Nanobody variants against LivF

The target is LivF, the high-affinity branched-chain amino acid transport ATP-binding protein.

Target sequence: MSQIALNLKDVTSGYKASVVLRKLSFSVANGEAVALLGKNGMGKTTLLKTIMGYLPKQSGAVYVHGQDMTRLPPHRIARAGIAYAPQEHALFQDLSIRDNLRLGLANVSVFDERFAEIEPIFPVFATRLRQYAGTLSGGEQKMLLVARALMMRPSIILLDEITEGLQPSVIDRLAEALLWERSRHGTTLLLIEQNVPFALKVADRYAVLKQGEIIDEGDAKEQAAAESIYEHLRV

Starting nanobody, numbered sequentially: EVQLVESGGGLVQPGRSLTLSCAASGSSFFALLEGWYRQAPGKQRELVAAINDVSAIYADSVKGRFTISRDNAKNSIYLQMNSLRPEDTALYYCARFEYGPDSRTYWGQGTQVTVSS

All structures and binding outcomes here are computational estimates, and none has been measured.

The first candidate is Y99F+S103K, and predicted binding deteriorates relative to the template (the best design so far, here the starting nanobody). In CDR3, F99 keeps tyrosine's packing on target Y84 and P86 and adds Y54, while K103 stays against target H89. The contacts don't explain the drop.

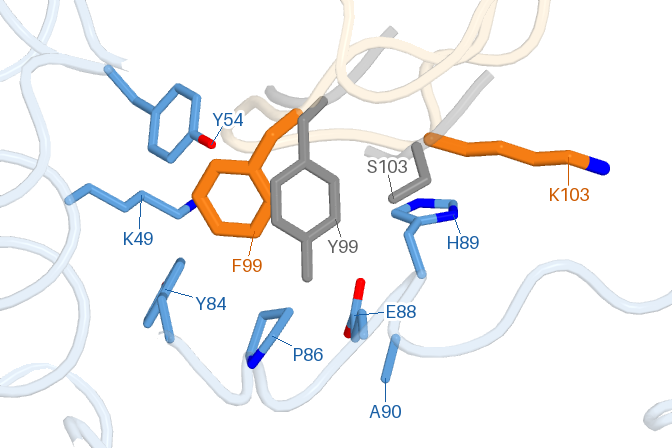
Y99F+S103K near target K49, Y54, Y84 and H89, with old side chains gray, new ones orange and target residues blue. Here and below, any dashes link polar atoms that lie close in one sampled model; the description keeps to bonds found in a majority of the models.

Following S55G+I57V+Y58D, LivF is expected to be bound far better, and this becomes the template. In CDR2, G55 replaces serine's hydrogen bond to the target L105 backbone with a backbone-to-backbone bond to L103. V57 keeps target L95 and L103 but trades D99 for R102, and D58 only grazes the target. Binder V54 gains packing on target G104 and M152, so smaller side chains may let the loop settle closer.

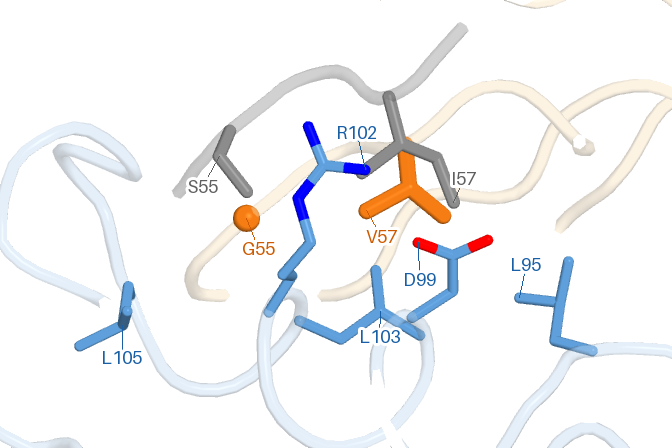
S55G+I57V beside target L95, R102, L103 and L105.

The modeled complex suggests that A31Y+I51V+F97R loosens binding. Binder F97 packs against target H89, whereas arginine only brushes H89 and L91. Binder positions 31 and 51 make little contact either way, so losing the aromatic ring is a plausible cause.

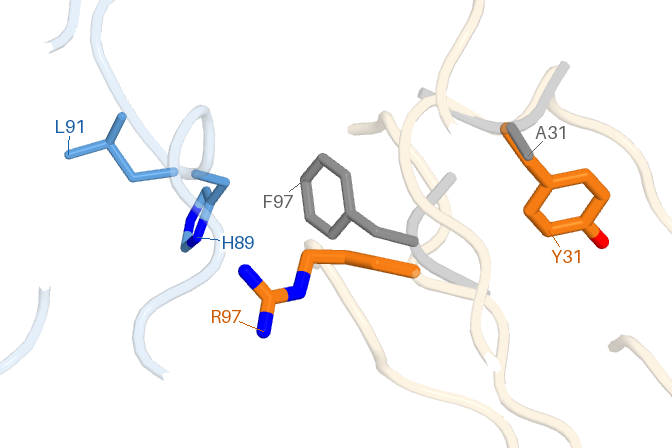
A31Y+F97R with target H89 and L91.

For Y99A+S103D, predicted binding improves, and both edits carry forward. A99 gives up tyrosine's contacts with target K49 and Y84 but keeps Y54, while binder L32 picks up target Y84 and H89. Where serine hardly reaches target K49, D103 forms a salt bridge with it, also packing on target E88 and making a backbone hydrogen bond to H89. Pairing that lysine with an acid probably helps, which would also fit the poorer result with K103.

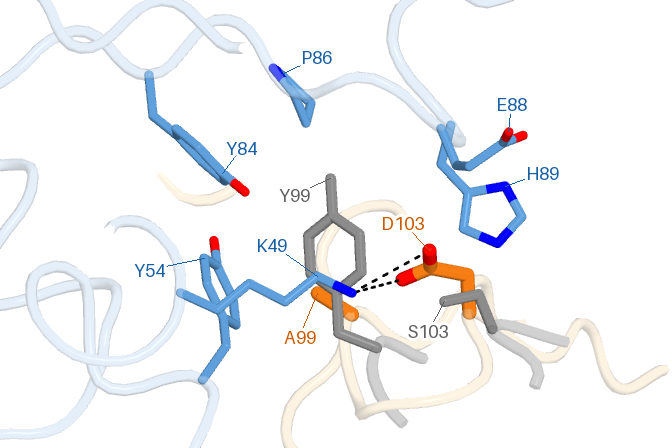
Y99A+S103D among target K49, Y54, Y84, E88 and H89.

After F30S+L33S+P101E, the target is predicted to be bound better, making this the new template. In CDR1, S30 keeps target Y54 but releases P73 and P74, and S33 keeps target F92 but releases H89. E101 rests on target Y15 as proline does, and binder F29 gains target K16. With more packing lost than gained, the contacts offer no clear explanation.

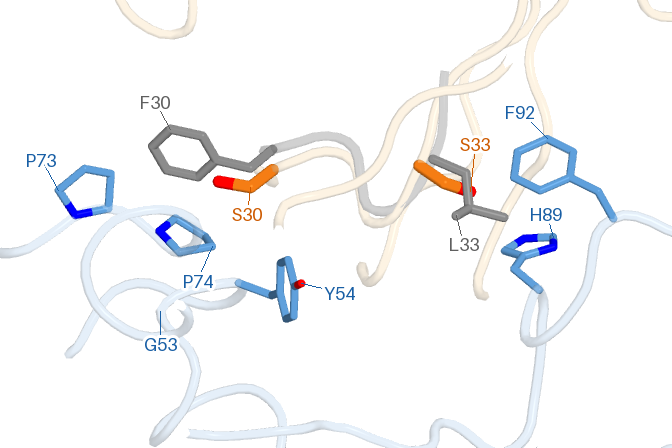
F30S+L33S near target Y54, P73, P74, H89 and F92.

Modeling suggests that G55Y+A56V+E98Y greatly loosens binding. Y55 lies across target L103 through A106 but loses glycine's backbone hydrogen bond, while the other two edited positions remain marginal. Binder F29 also comes off target Y15, K16 and L55, so bulk in CDR2 may shift the whole nanobody.

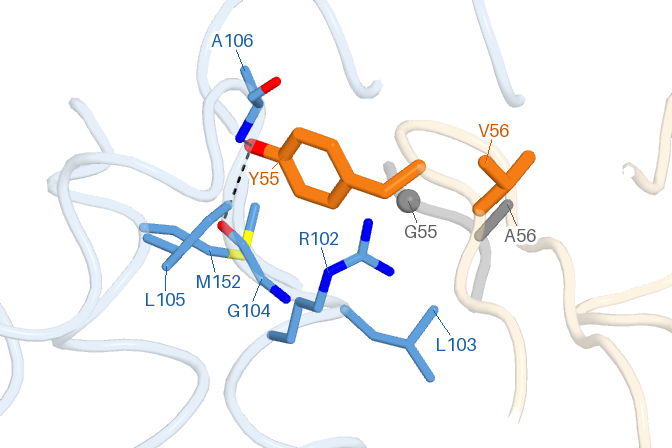
G55Y+A56V beside target L103, G104, L105 and A106.

With L32V+N52P+G55K, predicted binding deteriorates sharply. In the template, L32 packs on target Y54, Y84 and P86, and binder N52 and G55 both hydrogen-bond to the target L103 backbone. The candidate cannot be placed reliably on LivF, so disruption of those contacts is only an inference.

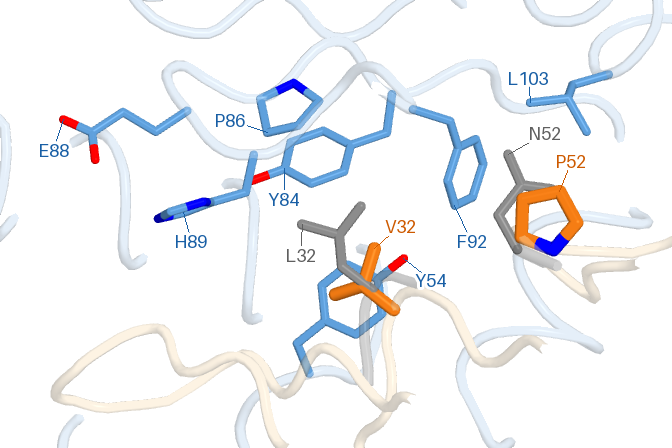
L32V+N52P with target Y54, Y84, P86 and L103.

Following S30I+S33G+D103Y, LivF is expected to be bound worse than by the template. I30 still meets target Y54, but G33 loses target F92. Y103 lies against target K49, E88 and H89 without the salt bridge or backbone hydrogen bond, suggesting that packing is a poor substitute for charge here.

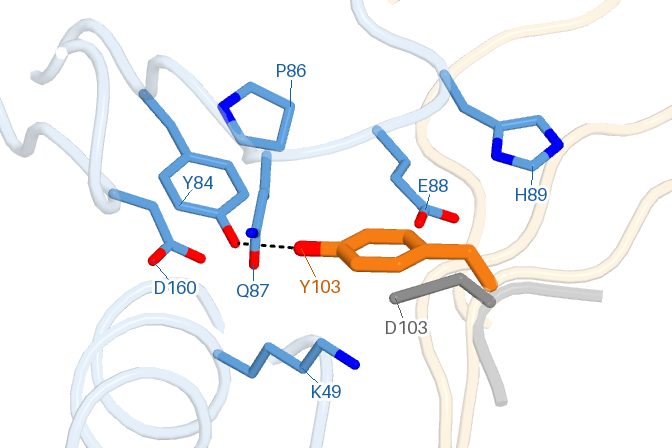
D103Y beside target K49, E88 and H89.

In the modeled complex, N52F+V57W+G100Y weakens binding considerably. F52 loses the hydrogen bond to the target L103 backbone, and Y100 loses glycine's backbone bond to target K49, although binder A99 picks one up. New hydrogen bonds, from W57 to target D99 and from Y100 to the target K16 backbone, apparently don't make up for fitting in three large rings.

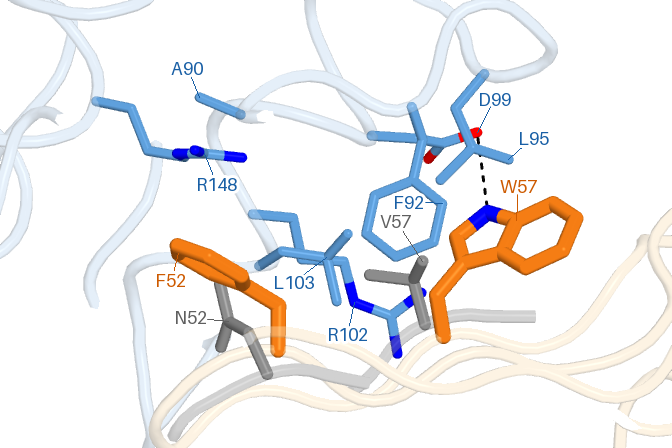
N52F+V57W near target L95, D99, L103 and R148.

For I51W+V54F+D103L, computed binding falls far below the template's, and no trustworthy placement emerges. Leucine cannot keep the salt bridge to target K49. F54 may crowd valine's site on target G104, L105 and M152, and W51 adds bulk where isoleucine scarcely meets the target.

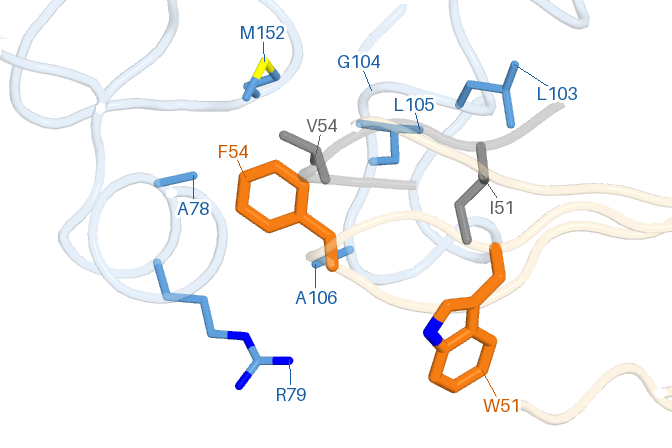
I51W+V54F with target L103, G104, L105 and M152.

After S28T+N52D+F97Y, the target is predicted to be bound less well. T28 loses a faint contact with target K16, and Y97 keeps target H89 but loses F92. D52 still packs on target L103 without the hydrogen bond, plausibly because aspartate lacks asparagine's amide donor. Binder D103 also loses its contacts with target E88 and H89.

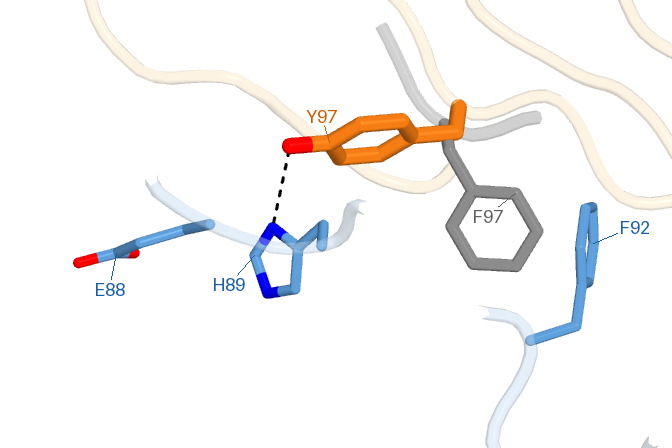
F97Y beside target E88, H89 and F92.

The model suggests that A31I+D53V+A99D loosens binding. I31 stays peripheral, while V53 keeps aspartate's packing on target Y54, P74 and H75 but loses the hydrogen bond to Y54. Binder D99 leaves that same tyrosine for target K49 and a hydrogen bond to Y84. A poorer hold on target Y54 may be the cost.

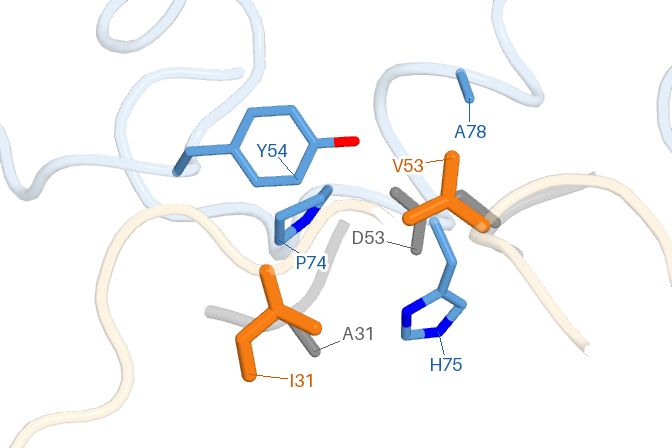
A31I+D53V near target Y54, P74 and H75.

With F29Y+N52P+R104N, predicted binding deteriorates steeply. Y29 keeps target Y15 and L55 and now hydrogen-bonds to the K16 backbone, and N104 loses only a glancing contact with target H89. P52 packs on target F92 and L103 but cannot donate asparagine's hydrogen bond and may distort CDR2, making it the likeliest cause.

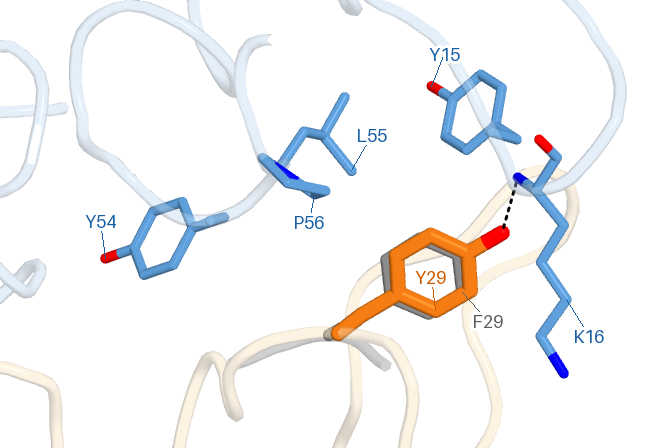
F29Y beside target Y15, K16 and L55.

Following A50W+D58H+G100W, LivF is expected to be bound far worse. W50 retains target F92, H58 loses faint contacts with target D99 and R102, and W100 keeps the backbone bond to target K49 while adding K16. However, binder F29, L32 and L47 lose target K16, P86 and F92, respectively, so the tryptophans may displace existing packing.

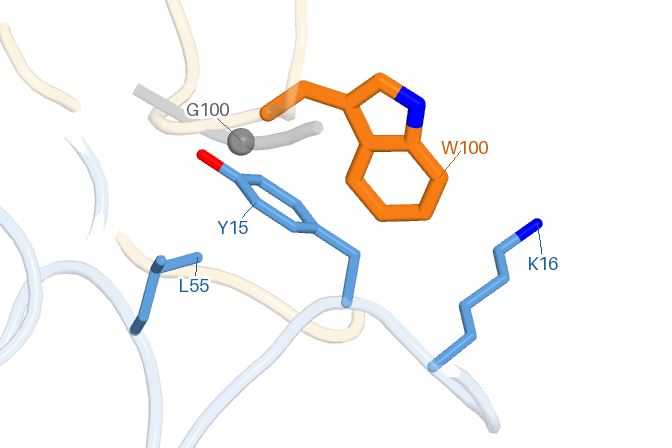
G100W near target Y15, K16 and L55.

The modeled complex suggests that A50I+V54H leaves binding about the same, so the template stays. I50 keeps target F92 and adds L103. H54 keeps target G104 and M152, trades L105 for A78, and forms a backbone-to-backbone bond with A106. These gains may be offset as binder F29 leaves target Y15 and K16, and binder L47 leaves target F92.

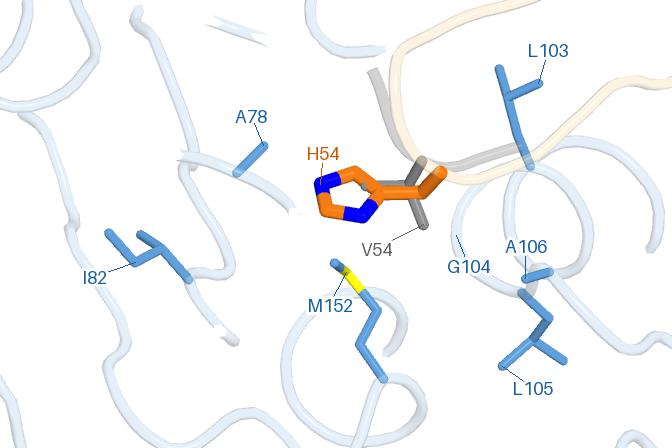
V54H among target A78, G104, A106 and M152.

The best design overall carries F30S+L33S+S55G+I57V+Y58D+Y99A+P101E+S103D. Its interface is confidently modeled, and it is predicted to bind far better than the start.

Final sequence: EVQLVESGGGLVQPGRSLTLSCAASGSSFSALSEGWYRQAPGKQRELVAAINDVGAVDADSVKGRFTISRDNAKNSIYLQMNSLRPEDTALYYCARFEAGEDDRTYWGQGTQVTVSS

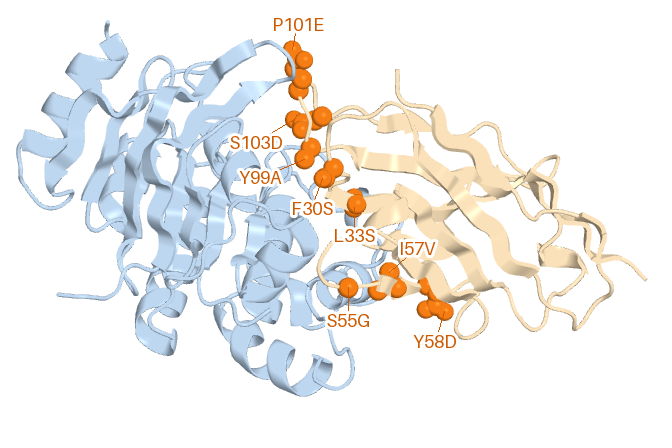
The final complex, with LivF pale blue, the nanobody pale orange and side chains that differ from the start as orange spheres.

The predictions favor a compact CDR2 that hydrogen-bonds to the target L103 backbone through asparagine at 52 and glycine at 55. Binder V54 and V57 supply modest hydrophobic packing alongside, and binder D53 hydrogen-bonds to target Y54. In CDR3, they favor aspartate at 103 opposite target K49, with small residues at 99 and 100. Nonpolar side chains carry much of the rest: F29 on target Y15, K16 and L55, L32 on target Y54, Y84 and P86, F97 on target H89 and F92, and framework L47 on target F92 and L95. Serine suffices at binder 30 and 33.

Since edits always come in groups, each preference is an inference. On that basis, the predictions argue against replacing binder N52, F97 or D103, or putting bulky side chains at 55 or 100. Extra packing appears to buy little when it costs an existing hydrogen bond or salt bridge.